The target is a DUF2750 domain-containing protein from Gammaproteobacteria, or possibly one domain of it. The site combines strands, loops and helices, with hydrophobic patches beside several acidic side chains.

Target sequence: MSVEIIGDREFITSVQGQDGVWVLMAGQSLYALPAEGGRALPVWSSAEKAEVFAENLNQRGLSPVFVPMSNFLGADWLGSSSLQIVDVLASPRYGQESLTYTADELRAKLKT

Starting minibinder, 80 residues: SEEERRMLPFSLGNPEYRAQFVRKVRERAGGGDFTPEDALEALRELVRENGLERNVSSEENLRRRAERWYRFLERELERQ

Co-folded model of the target and the binder:
């Protein structure tokens, strides 16, 4: 049985407008979640959204860090064999189902 | 944590959605070996039944995810 997939275009527009994404880090440690075949990386379209999320994990010392788009799409982030990012969660709210991209799909969308 | 797992409705580490997915795949396979098509249709039904149409970026996402889940579960189930 087919289902209509809706998605959300506002995230793409927002991160293109700021030319990058926000991630959460504690020092050099990147906040990411386990997923099949690698990690799911939460990213945010604003520092404020990332900070609100981080308040739910305040014992972890997480702070928003901006990643320019050229770096995000390159070998240090989405192309990184060491990070193994397979999914990206778009501006997630803590404890709620997130808008999810596969990393390959998001990389292709943001390059256009 | 459980809250972090809920953020990933498309992860086999989410026990609720894993259970729904496995049940749906087995129903579609009819007692035989499951196929990539069984995985895709089970995932579509899971998305519809749980109201997750806005949590999936595109149809391509579903196809790529179904292939990933098929390969991962095929390997895991063969160990049983």

All structures and binding effects here come from computation, not measurement. Every replacement is made in the binder, on the best design so far, called the template.

What happens if we change arginine 6 to glutamine and leucine 12 to isoleucine?

Prediction: The design is far less likely to bind, by the model. In the template, Arg6 grazes the target's Gly95 to Glu97, while Leu12 lies against the target's Glu36 and makes a backbone hydrogen bond to it. The new complex cannot be placed reliably, and neither replacement can be singled out.

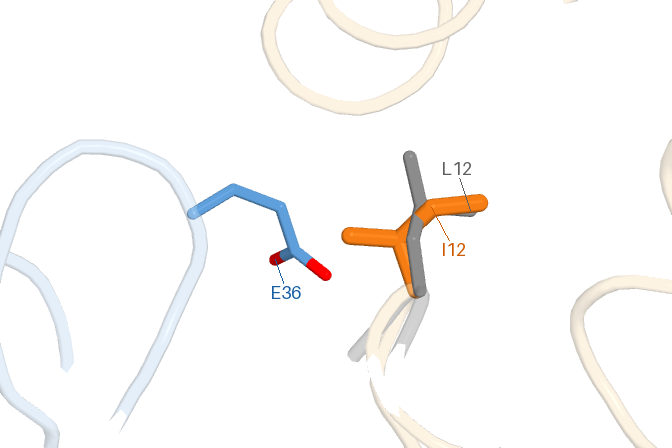
Leucine 12 to isoleucine, laid onto the template's pose beside Glu36, with the old side chain gray, the new one orange and the target blue. Each close-up shows one of several predicted models, with close polar atoms joined by dashes; the description keeps to bonds found in a majority of the models.

What about glutamate 53 to alanine with leucine 62 to threonine?

Prediction: Predicted affinity falls steeply. Glu53 and Leu62 cover the target's Val3 and Ile5, respectively, and Glu53 pairs its backbone with the target's Ile6. Smaller side chains may leave this hydrophobic stretch uncovered, though no dependable pose emerges to show it.

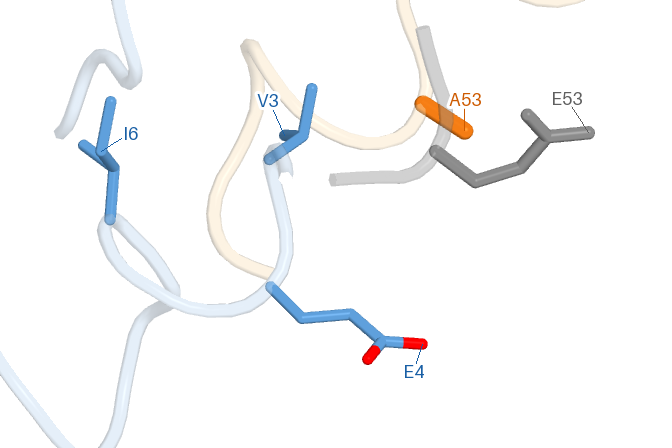
Glutamate 53 to alanine, with the target's Val3, Glu4 and Ile6.

Does reversing a charge, glutamate 59 to arginine, matter?

Prediction: The modelled interaction gets weaker. Either side chain only brushes the target around Val3 and Ile5, so local contacts explain little. Elsewhere, the binder's Arg64 loses its salt bridge to the target's Asp104.

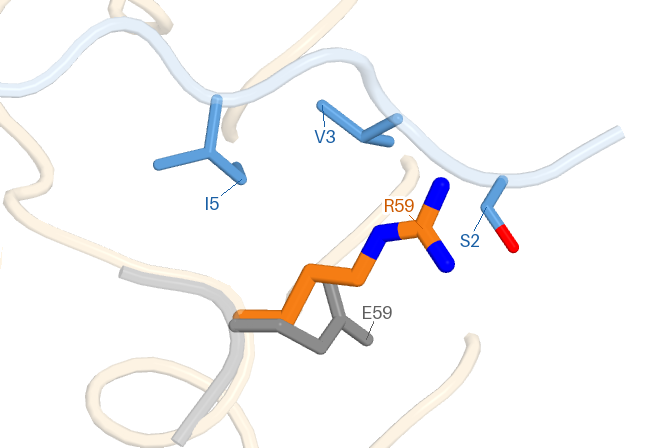
Glutamate 59 to arginine, near the target's Ser2, Val3 and Ile5.

How does arginine 68 to tyrosine fare?

Prediction: This is predicted to be very harmful. Arg68 rests on the target's Val86, hydrogen bonds to its backbone and forms a salt bridge with the target's Asp87. The new pose is uncertain, but neutral tyrosine cannot supply that charge pairing, a likely cause.

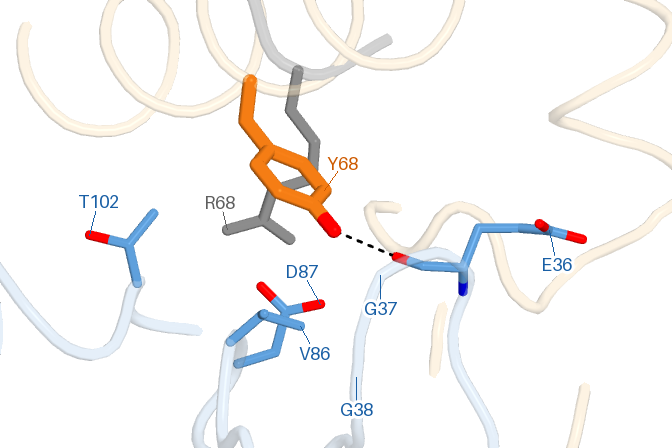
Arginine 68 to tyrosine, with target residues including Val86 and Asp87.

Suppose we combine phenylalanine 10 to tryptophan with glutamate 53 to alanine?

Prediction: The predicted effect is negative. Tryptophan, like phenylalanine, only skims the target, while Ala53 gives up the packing against the target's Val3 and the backbone pairing with its Ile6. The binder's Glu4 and Met7 also lose contacts. Both designs carrying Ala53 suffer, but neither tests it alone.

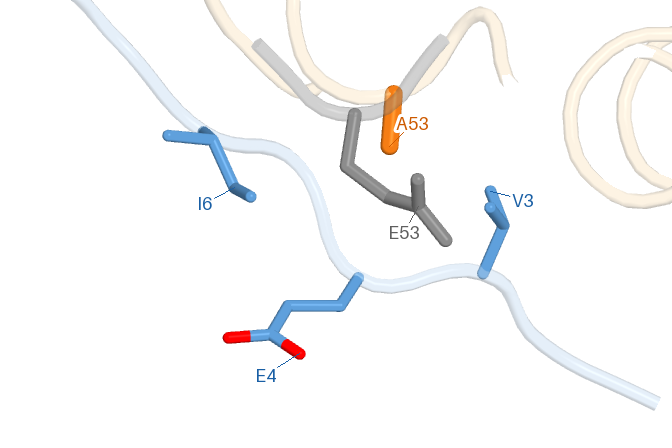
Glutamate 53 to alanine, beside the target's Val3, Glu4 and Ile6.

What follows from glutamate 3 to leucine and asparagine 61 to serine?

Prediction: Predicted affinity falls. Leu3 covers the target's Tyr94 and Gly95 much as glutamate does. Ser61 trades a hydrogen bond to the backbone of the target's Thr100 for one to its Glu105, and the binder's Met7 leaves the target's Pro92. Serine may be too short to reach that backbone, though either replacement could be responsible.

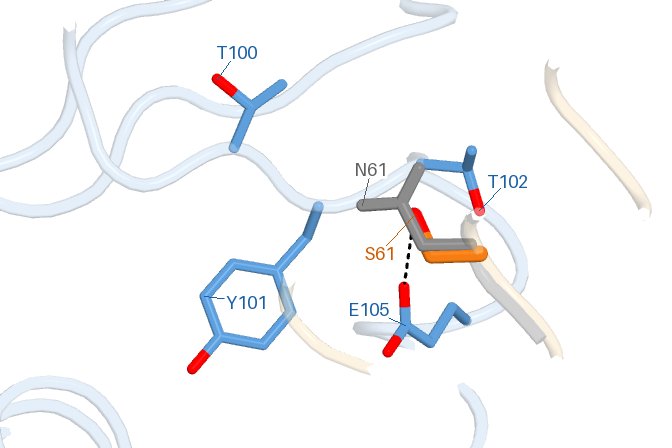
Asparagine 61 to serine, with the target's Thr100, Tyr101, Thr102 and Glu105.

And serine 11 to aspartate together with lysine 24 to leucine?

Prediction: The modelled interaction gets stronger, and this design becomes the template. Ser11 hardly reaches the target, whereas Asp11 sits against the target's Ala35 and hydrogen bonds to the backbone of its Glu36. The binder's Leu8 shifts from the target's Leu33 and Leu89 to Ala35, and Leu12 loses its backbone bond. Aspartate's new grip is a plausible cause, but Leu24, with no lasting target contact, could help indirectly.

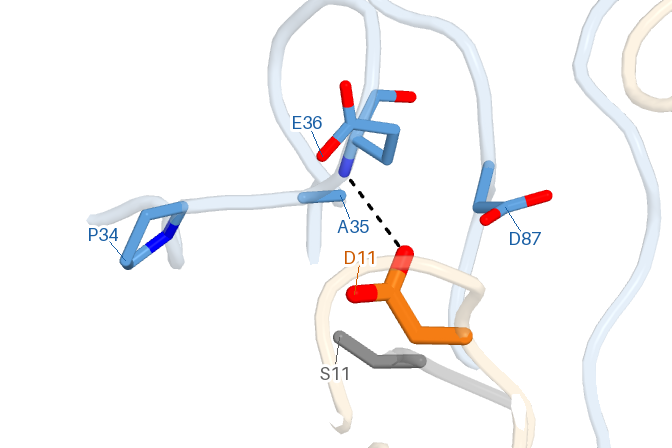
Serine 11 to aspartate, with the target's Pro34, Ala35, Glu36 and Asp87.

Where do valine 47 to aspartate and arginine 54 to methionine take us?

Prediction: The predicted effect is strongly negative. Val47 and Arg54 only graze the target's Val3 and Leu99, respectively, and the new complex has no trustworthy pose, so contacts give no explanation. Together the replacements make the binder more negative, which may suit this acidic target poorly.

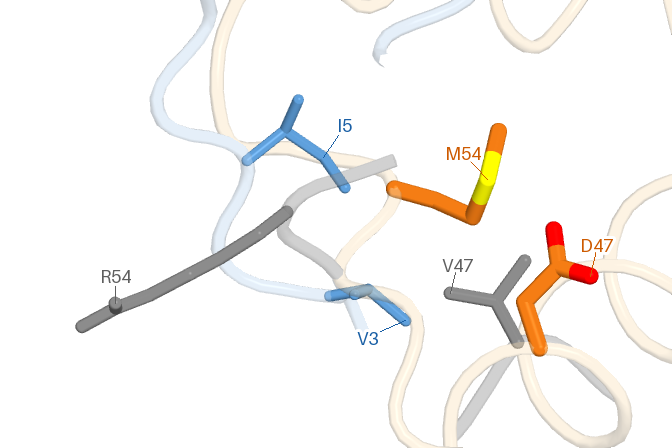
Valine 47 to aspartate and arginine 54 to methionine, laid onto the template's pose near the target's Val3 and Ile5.

What does serine 58 to valine do?

Prediction: Predicted affinity drops sharply. Ser58 hydrogen bonds to the target's Glu105 from the loop just before the binder's fourth helix. The model cannot settle on a new pose, but valine's lack of a hydroxyl to donate that bond is a likely reason.

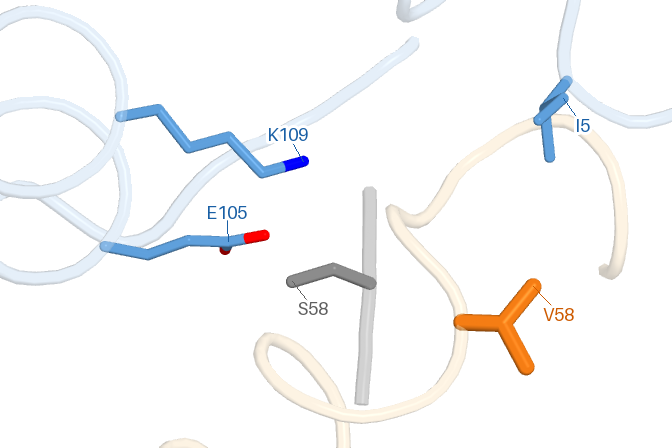
Serine 58 to valine, with the target's Ile5, Glu105 and Lys109.

Now take leucine 8 to tryptophan and valine 56 to isoleucine: what is the result?

Prediction: The pair is predicted to be very harmful. Trp8 keeps leucine's contacts with the target's Ala35 and Ala40 and reaches its Asp87, Leu89 and Thr100 too. Ile56 loses valine's contact with the target's Ile5, while the binder's Met7, Glu60 and Arg68 each lose some packing. A larger side chain can touch more while apparently displacing its neighbors.

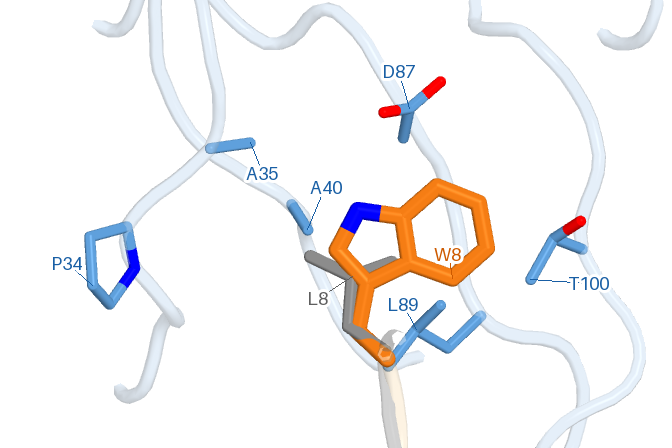
Leucine 8 to tryptophan, among target residues including Ala35, Ala40, Asp87 and Leu89.

What does valine 56 to isoleucine do by itself?

Prediction: The design is less likely to bind, by the model. Ile56 only brushes the target's Ile5, and the binder's Glu60 and Arg68 again slip off the target's Glu105 and Val86. One extra carbon seems enough to disturb the fit. The previous design's larger fall suggests that Trp8 adds a cost there.

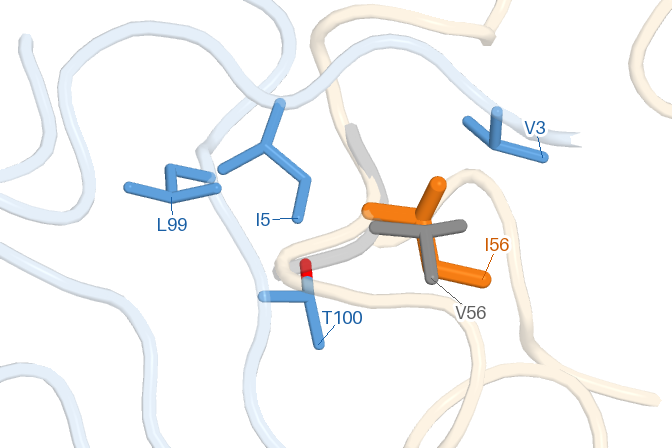
Valine 56 to isoleucine, with the target's Val3, Ile5, Leu99 and Thr100.

How about asparagine 61 to aspartate with phenylalanine 72 to arginine?

Prediction: The modelled interaction gets much weaker. Arg72 turns a packing contact with the target's Glu36 into a salt bridge. Asp61, however, swaps hydrogen bonds to the target's Thr100 backbone and Glu105 for bonds to its Thr102, and the binder's Ser57 loses its bonds to Thr100. Aspartate lacks asparagine's donor group and puts negative charge against Glu105, which may outweigh the new bridge, though neither replacement is isolated.

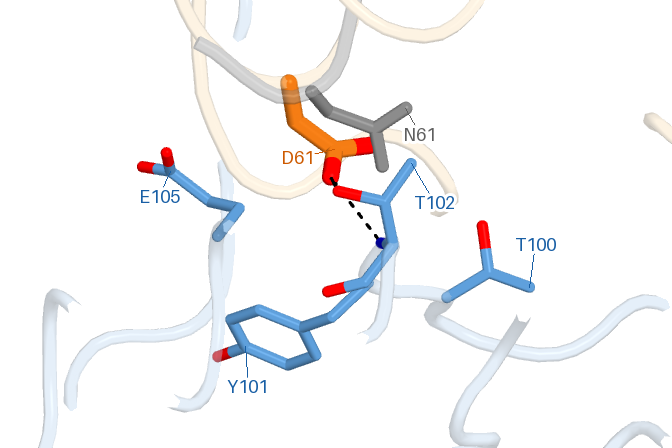
Asparagine 61 to aspartate, with the target's Thr100, Tyr101, Thr102 and Glu105.

What comes of tryptophan 69 to tyrosine?

Prediction: This is predicted to be helpful, and Tyr69 joins the template. Trp69 has no persistent target contact at this stage, and tyrosine only grazes the target's Glu36. The smaller ring may let neighbors settle: the binder's Arg68 gains a salt bridge to Glu36, and its Pro9 and Leu52 meet the target's Thr100 and Glu97, although Arg6 loses a hydrogen bond.

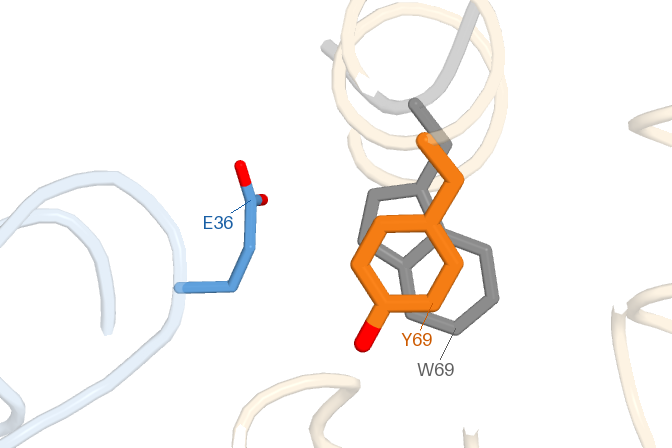
Tryptophan 69 to tyrosine, near the target's Glu36.

What if the replacement is serine 58 to histidine?

Prediction: The design is much less likely to bind, by the model. Serine's hydrogen bond to the target's Glu105 is again at stake, and no reliable pose results. Histidine can donate hydrogen bonds, so this outcome and valine's together suggest that the position needs a donor that is also small.

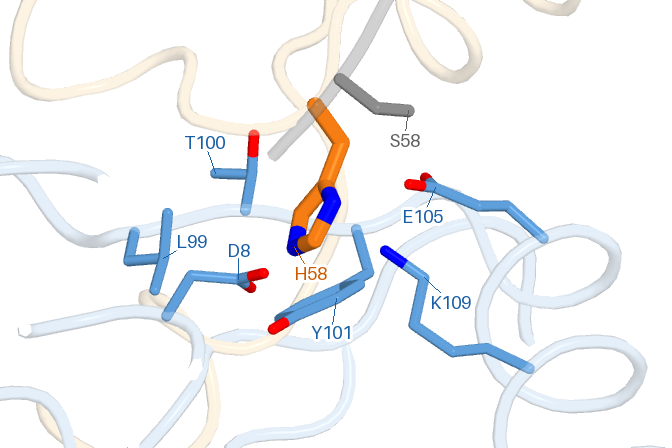
Serine 58 to histidine, laid onto the template's pose among target residues including Tyr101, Glu105 and Lys109.

What do we get from leucine 12 to isoleucine with phenylalanine 72 to threonine?

Prediction: Predicted affinity rises, and both replacements enter the template. Ile12 keeps leucine's contact with the target's Glu36. Thr72 also stays against Glu36 and adds a hydrogen bond, while the binder's Tyr69 closes in and Arg68 gives up its bridge to that glutamate. A hydroxyl plausibly suits a carboxylate better than a phenyl ring does, but the credit cannot be divided. Ile12 also appears in the first design, so it is evidently tolerable in some settings.

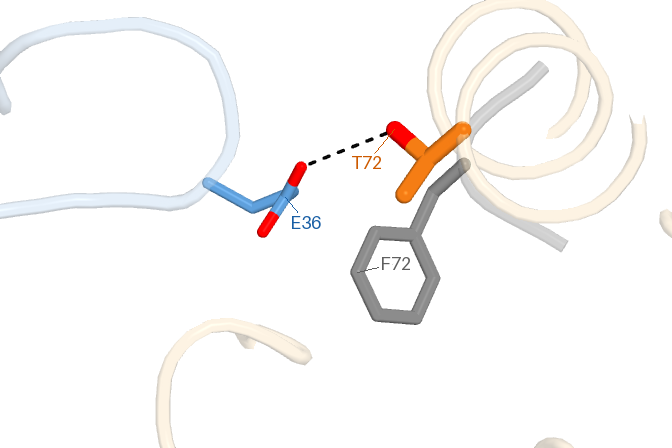
Phenylalanine 72 to threonine, beside the target's Glu36.

How does the interface respond to serine 57 to proline?

Prediction: The predicted effect is negative. Ser57 hydrogen bonds to the backbone of the target's Thr100 and to its Glu105. Proline lies against the target's Leu99, Thr100 and Tyr101 but has neither a backbone NH nor a hydroxyl. Its packing apparently cannot repay the lost bonds.

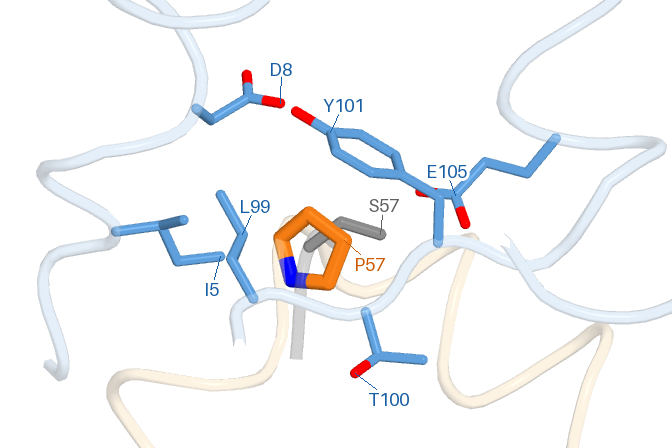
Serine 57 to proline, with target residues including Leu99, Thr100, Tyr101 and Glu105.

What about arginine 65 to leucine and threonine 72 to phenylalanine?

Prediction: Predicted affinity falls a long way, leaving no credible pose. Leucine cannot keep Arg65's salt bridge to the target's Asp87, nor phenylalanine Thr72's hydrogen bond to its Glu36. Since earlier templates accommodate Phe72, the lost arginine is the likelier main cause.

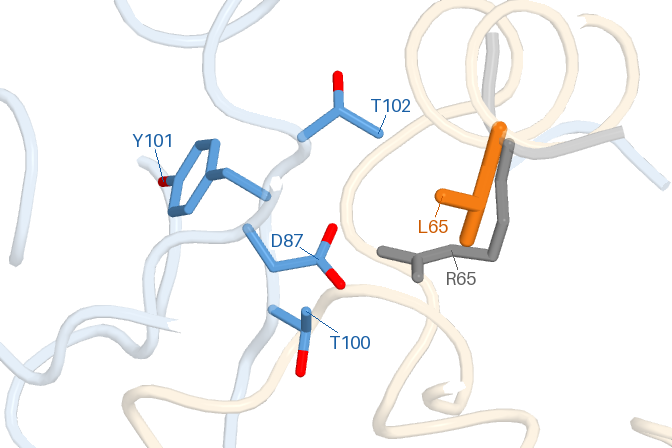
Arginine 65 to leucine, laid onto the template's pose near the target's Asp87, Thr100, Tyr101 and Thr102.

What is the effect of arginine 6 to tyrosine with aspartate 11 to glutamate?

Prediction: The modelled interaction becomes far weaker. Arg6 now lies along the target's Gly95 and Glu97, hydrogen bonding to the glycine's backbone. Asp11 holds the target's Glu36 backbone but sits close to its like-charged Asp87. Tyrosine removes a positive charge, and the longer glutamate may worsen the repulsion, but the pose is too uncertain to decide between them.

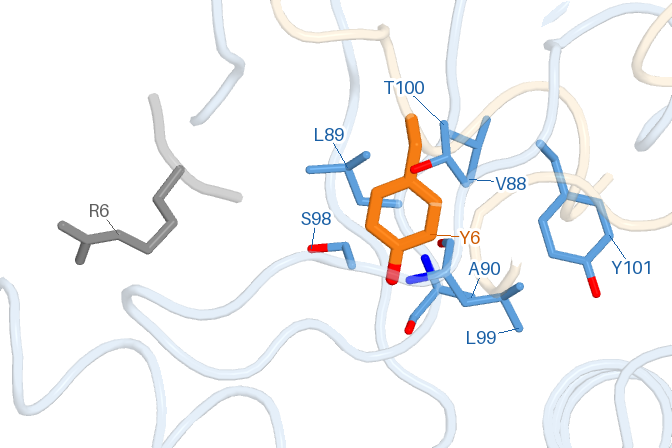
Arginine 6 to tyrosine, laid onto the template's pose near target residues including Leu89, Ser98 and Thr100.

The best design overall carries serine 11 to aspartate, leucine 12 to isoleucine, lysine 24 to leucine, tryptophan 69 to tyrosine and phenylalanine 72 to threonine. By the model, it is far more likely to bind than the starting design, and its interface is predicted with confidence.

Final sequence: SEEERRMLPFDIGNPEYRAQFVRLVRERAGGGDFTPEDALEALRELVRENGLERNVSSEENLRRRAERYYRTLERELERQ

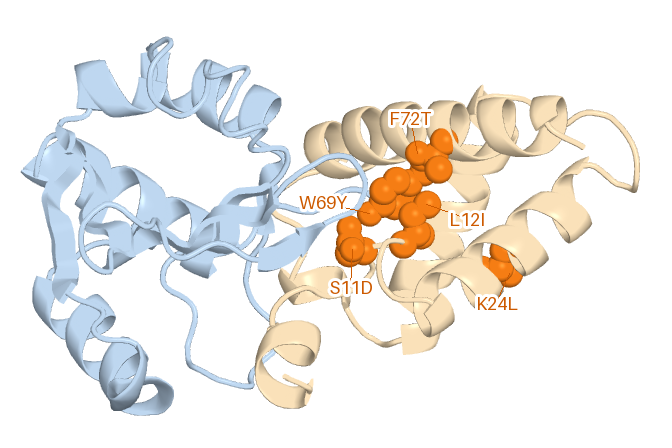
The whole final complex, with the target pale blue, the binder pale orange and side chains that differ from the start as orange spheres.

So what does this target want? The predictions favor a binder loop that hydrogen bonds along the target's Glu97 to Thr100 and to its Glu105, using small polar side chains: Asn55, Ser57 and Ser58, supported by Asn61. They favor positive charge on the fourth helix, with Arg65 and Arg68 facing the target's Asp87 and Arg64 facing its Asp104, and they favor keeping the binder's Arg6. Around the target's Ala35 and Glu36, the preferred binder set is Asp11, Ile12, Tyr69 and Thr72. The binder's Met7, never varied, supplies hydrophobic contact with the target's Phe53, Leu89, Pro92 and Tyr94.

The predictions argue against added bulk at binder positions 8, 56 and 58, proline at 57, and removing those arginines. More tentatively, they discourage aspartate at 61 and trimming Glu53 or Leu62. Extra packing or a new salt bridge does not ensure higher predicted affinity when existing contacts are lost along the way.